Student: The target is a DUF3783 domain-containing protein from Clostridium, and the site spans helices, strand residues and loops. Its sequence is: MIGLNRKVLLVYGFNEEEKSILKKLVIENKIPSFKCIDKSMATNSLECILCDVDNSKYYGELPEEKVVLFNSCKDKEVTKAISTIKENISMDVIFAMVTETSVKWSFKELLEHLIEEREWFKNNSK

The starting antibody Fv, numbered sequentially along each chain, is: VH: EVQLQESGPSLVKPSQTLSLTCSVTGDSIEDDQWNWIRKFPGNKLEYMGYILNPEMIGYNPSLESRISITRDTSKNQYYLQLNSVTTEDTATYFCARTYDYEILDYWGQGTTLTVSS VL: QAVVTQESALTTSPGETVTLTCRSSTGAITDRNLANWVQEKPDHLFTGLIGGTSNRVPGVPARFSGSLIGDKAALTITGAQTEDEAIYFCALRFRYLWVFGGGTKLTVL

Tutor: Its structures and binding effects may be plausible, but all are computed and none is measured.

Student: What does light Thr26Leu + Phe94Val do? Both original residues rest on target Trp120.

Tutor: It is expected to enhance affinity and becomes the running best. Both positions keep Trp120, and Val94 also meets target Glu117 and Phe121. The smaller side chain may fit this helix better, though either change could be responsible.

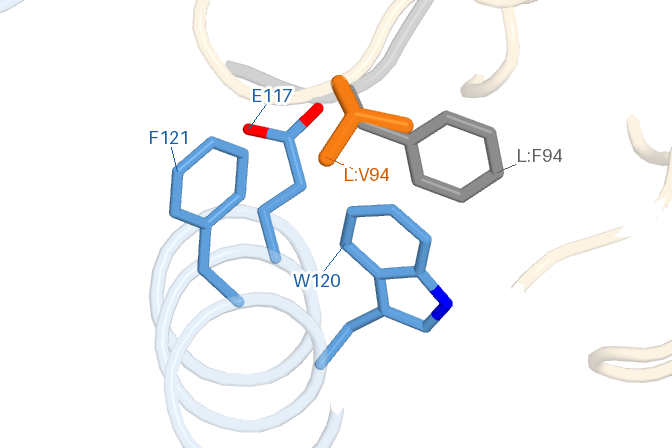
Light Phe94Val, with the old side chain gray, the new one orange, and target Glu117, Trp120 and Phe121 blue. Here and below, any dashes link polar atoms that lie close in one sampled model; the description keeps to bonds found in a majority of the models.

Student: And heavy Asp100Asn + light Arg95Gln? The aspartate sits near the like-charged target Glu100. The arginine contacts target Glu117, Arg118 and Phe121, with its backbone hydrogen-bonded to Glu117.

Tutor: Predicted binding is essentially unchanged, so neither is kept. Asn100 grazes target Thr99, while Gln95 loses Phe121 and the hydrogen bond. Relief of repulsion may offset those losses.

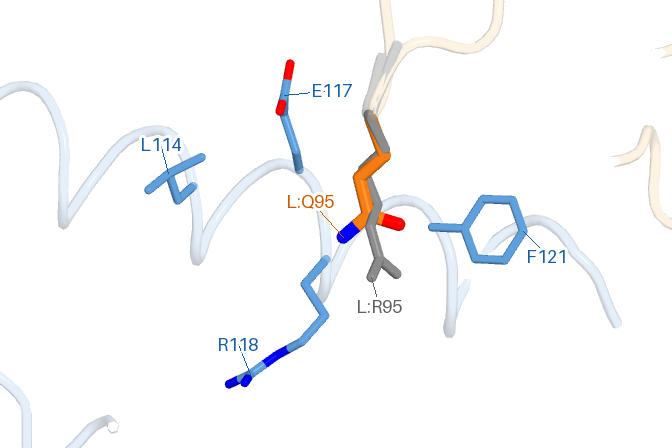
Light Arg95Gln with target Leu114, Glu117, Arg118 and Phe121.

Student: What about heavy Asn53Glu + Asp100Pro? Asn53 skims target Asp75, Val78, Thr79 and Met97, and Asp100 neighbors target Glu100.

Tutor: This mutant is predicted to be strongly deleterious. It has no reliable pose, so contacts cannot explain why. Proline might distort the heavy CDR3 loop, and glutamate might repel Asp75.

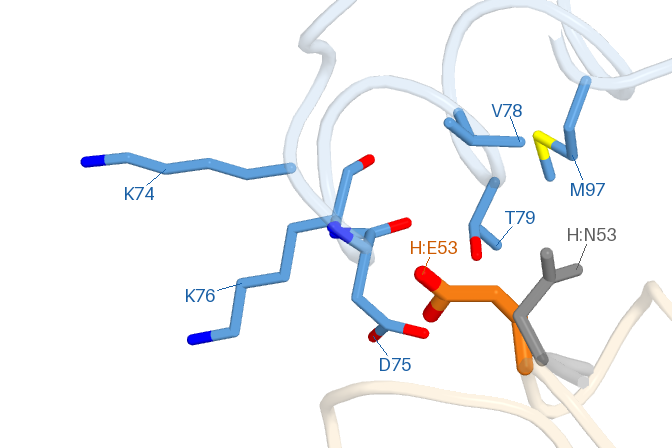
Heavy Asn53Glu laid onto the earlier pose, near target Asp75, Val78, Thr79 and Met97.

Student: Light Tyr96 hydrogen-bonds to the backbone of target Met97. How does Tyr96Trp fare?

Tutor: Predicted binding is greatly reduced. Tryptophan lies against target Ala96, but the hydrogen bond is gone. The bulkier ring probably cannot replace a well-placed tyrosine hydroxyl.

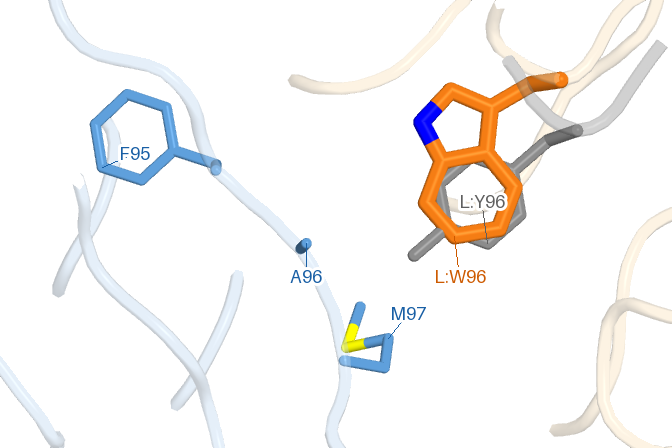
Light Tyr96Trp with target Phe95, Ala96 and Met97.

Student: And light Arg93Gln? In the running best, that arginine only brushes target Glu117.

Tutor: The change is predicted to be beneficial and is carried forward. Glutamine is just as peripheral, but light Arg95 gains a hydrogen bond to the backbone of target Phe95. The benefit may come indirectly, from how the loop settles.

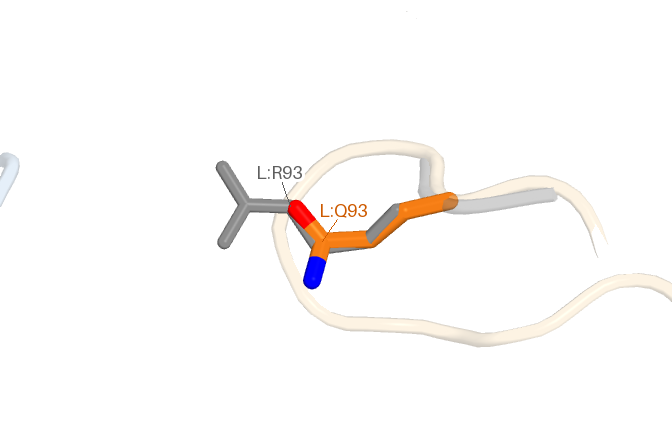
Light Arg93Gln, with no target residue close enough to draw.

Student: What of heavy Glu102Asp + light Val94Phe? The glutamate hydrogen-bonds to target Thr99 and Thr101, and the valine sits against target Glu117 and Trp120.

Tutor: The pair is expected to reduce affinity sharply. Asp102 bonds only to Thr101, and Phe94 keeps Trp120 but loses its fit against Glu117. Either loss could matter, and new contacts elsewhere, with target Glu100 and Asn124, apparently do not compensate.

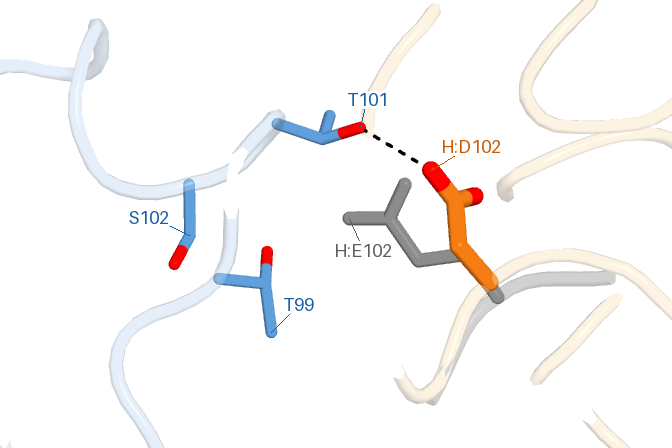
Heavy Glu102Asp with target Thr99, Thr101 and Ser102.

Student: Then heavy Tyr101Arg + light Val94Phe? The tyrosine covers target Met97 and Thr99, while the valine contacts target Glu117 and Trp120.

Tutor: Predicted binding is severely reduced, and the binder cannot be placed with confidence. A charge may suit the methionine surface less well than an aromatic ring, but the light change could also contribute.

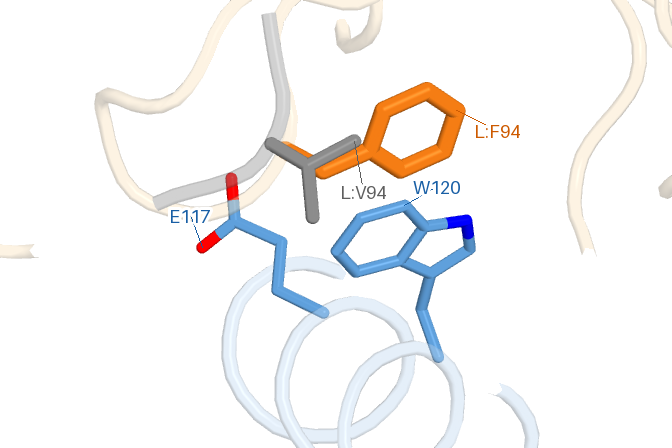
Light Val94Phe with target Glu117 and Trp120.

Student: How about heavy Glu55Asn + light Val99Ile? Glu55 lies along target Thr79, Ile82 and Ser83 and forms a salt bridge with Lys86. Val99 touches target Trp120.

Tutor: It is predicted to be highly deleterious. Ile99 retains Trp120. Asn55 bonds to the Thr79 backbone but loses Ser83 and the salt bridge, which suggests that glutamate's reach and charge matter.

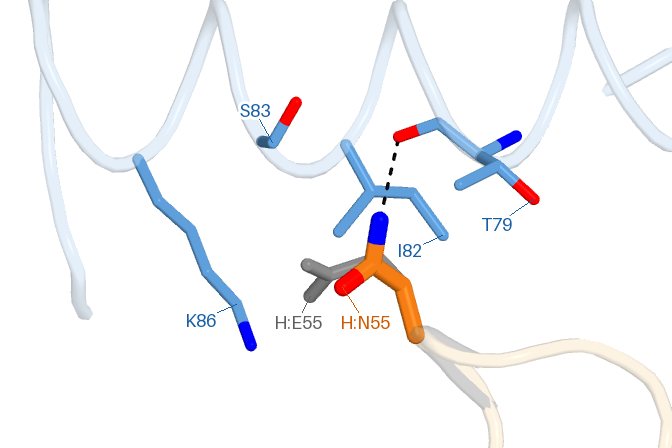
Heavy Glu55Asn with target Thr79, Ile82, Ser83 and Lys86.

Student: And light Val94Thr + Arg95Ile? Valine meets target Glu117 and Trp120. Arginine contacts target Leu114 and Glu117 and bonds to the target's Phe95 backbone.

Tutor: Together they are expected to reduce affinity greatly. Thr94 hydrogen-bonds to Glu117 but leaves Trp120. Ile95 adds target Trp105 and His113 but loses the Phe95 bond, and heavy Glu102 loses its bond to target Thr99. The new contacts seem worth less than the old.

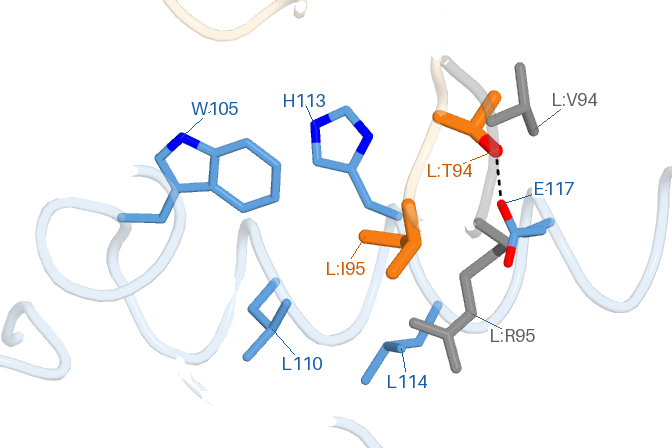
Light Val94Thr + Arg95Ile, the old binder laid onto the new pose, with target Trp105, His113, Leu114 and Glu117.

Student: What does heavy Glu30Leu + Asn53Glu do? Glu30 presses against the like-charged target Asp75, and Asn53 lightly touches the patch around target Thr79.

Tutor: Predicted binding is reduced. Leu30 keeps the Asp75 contact without repulsion, and Glu53 meets target Val78 and hydrogen-bonds to Thr79. These contacts do not explain the decline, though partly burying a new charge could be costly.

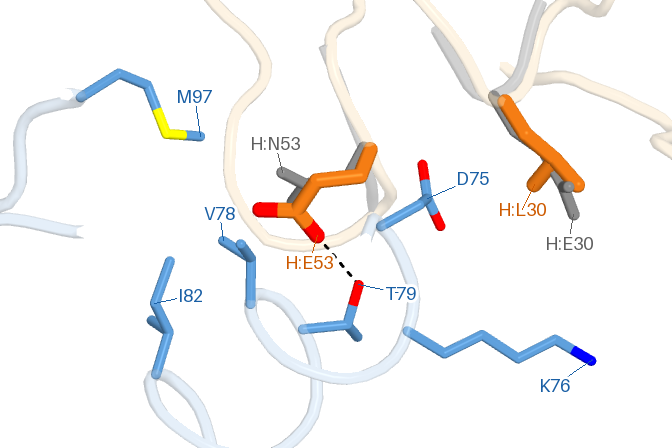
Heavy Glu30Leu + Asn53Glu with target Asp75, Val78, Thr79 and Met97.

Student: And heavy Asn53Asp + Tyr59Thr? Asn53 skims that same patch, and Tyr59 just reaches target Phe121.

Tutor: A strongly deleterious effect is predicted. Asp53 bonds to target Thr79 but brings negative charge close to Asp75, while Thr59 makes no lasting contact. Acids may be unwelcome at heavy 53, although no mutant tests one alone.

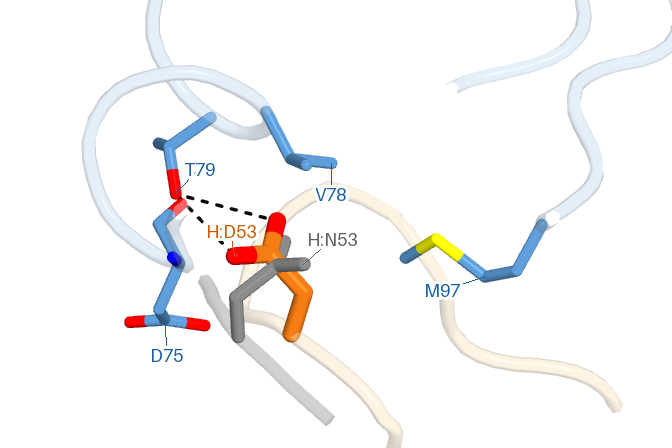
Heavy Asn53Asp with target Asp75, Val78, Thr79 and Met97.

Student: What about heavy Leu52Ile + Glu102Asp? Leu52 grazes target Asp75, and Glu102 bonds to target Thr99 and Thr101.

Tutor: Predicted binding is improved, and both changes join the running best. Ile52 brushes target Asp75 and Met97. Asp102 keeps only Thr101, but heavy Asp100 now rests on Thr99 and bonds to the backbone of target Glu100, so the loop may sit better. Since Glu102Asp also appears in a deleterious pair, its partner change seems to matter.

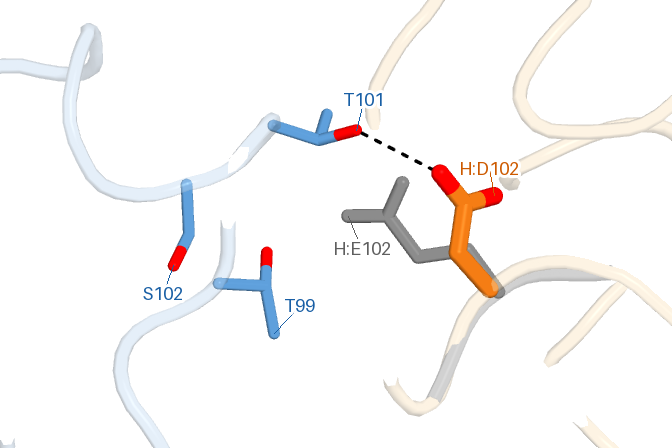
Heavy Glu102Asp beside target Thr99, Thr101 and Ser102.

Student: Those heavy aspartates now engage target Thr99, Glu100 and Thr101. What happens with heavy Asp100Val + Asp102Met?

Tutor: That is expected to reduce affinity drastically, and no dependable pose emerges. Nonpolar side chains presumably cannot sustain the hydrogen bonds to this polar loop.

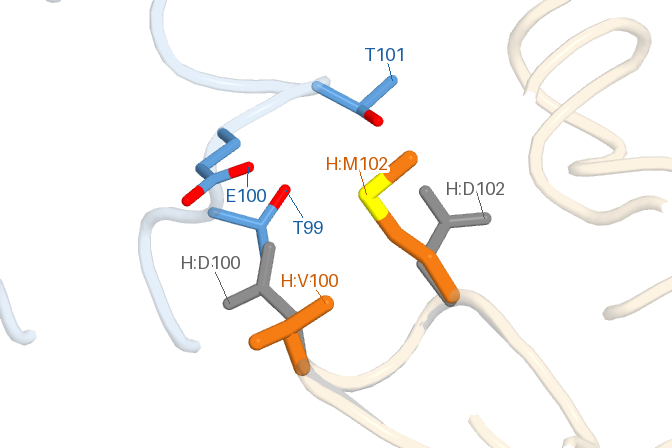
Heavy Asp100Val + Asp102Met laid onto the earlier pose, with target Thr99, Glu100 and Thr101.

Student: And light Leu26Thr + Val94Phe? Both current residues lean on target Trp120, and the valine also on Glu117.

Tutor: Predicted binding is reduced. Thr26 only grazes Trp120, and Phe94 makes glancing contact with target Glu117, Trp120 and Phe121. Leucine and valine together probably fit this helix more snugly.

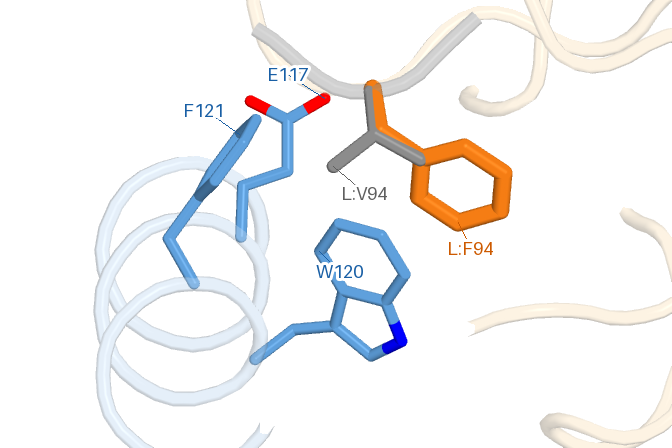
Light Val94Phe with target Glu117, Trp120 and Phe121.

Student: Light Asp31 has marginal contact with target Trp105. What does Asp31Gln do?

Tutor: It is predicted to be neutral and is not kept. Glutamine touches Trp105 just as faintly, so neither side chain seems to contribute much.

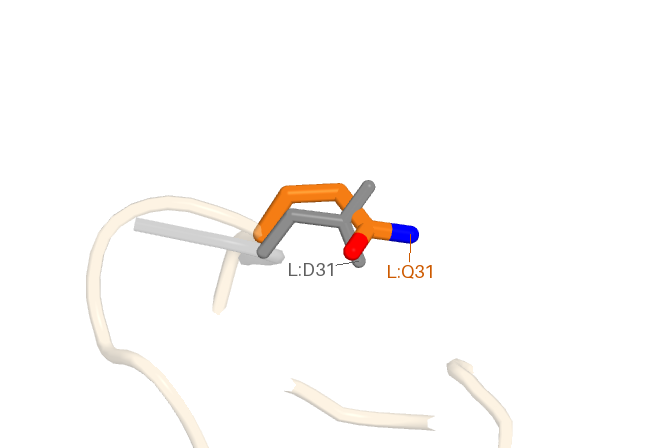
Light Asp31Gln, with no target residue near enough to draw.

Student: Which design is best overall?

Tutor: The one with heavy Leu52Ile + Glu102Asp and light Thr26Leu + Arg93Gln + Phe94Val. Its predicted binding is greatly improved over the start, and its interface is confidently modelled. Its sequence is: VH: EVQLQESGPSLVKPSQTLSLTCSVTGDSIEDDQWNWIRKFPGNKLEYMGYIINPEMIGYNPSLESRISITRDTSKNQYYLQLNSVTTEDTATYFCARTYDYDILDYWGQGTTLTVSS VL: QAVVTQESALTTSPGETVTLTCRSSLGAITDRNLANWVQEKPDHLFTGLIGGTSNRVPGVPARFSGSLIGDKAALTITGAQTEDEAIYFCALQVRYLWVFGGGTKLTVL

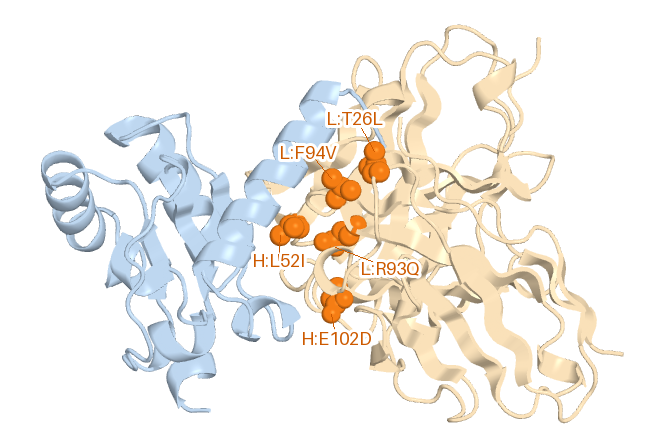
The final complex, with the target pale blue, the binder pale orange and side chains that differ from the start as orange spheres.

Student: What does this target want from a binder?

Tutor: Around target Glu117, Trp120 and Phe121, the predictions favor aliphatic side chains: light Leu26, Val94 and Leu97. Along the target strand, they favor hydrogen bonds from light Arg95 and Tyr96 to the backbones of Phe95 and Met97, with glutamine at light 93.

At the target's Thr99 to Thr101 loop, they favor polar groups at heavy 100 and 102, flanking the aromatic heavy Tyr101. The best model also keeps salt bridges from heavy Glu55 to target Lys86 and from heavy Arg71 to target Asp75.

They disfavor tryptophan at light 96. On the weaker evidence of paired changes, they also disfavor phenylalanine at light 94, isoleucine at light 95, acids at heavy 53, asparagine at heavy 55, arginine at heavy 101, and nonpolar residues at heavy 100 and 102.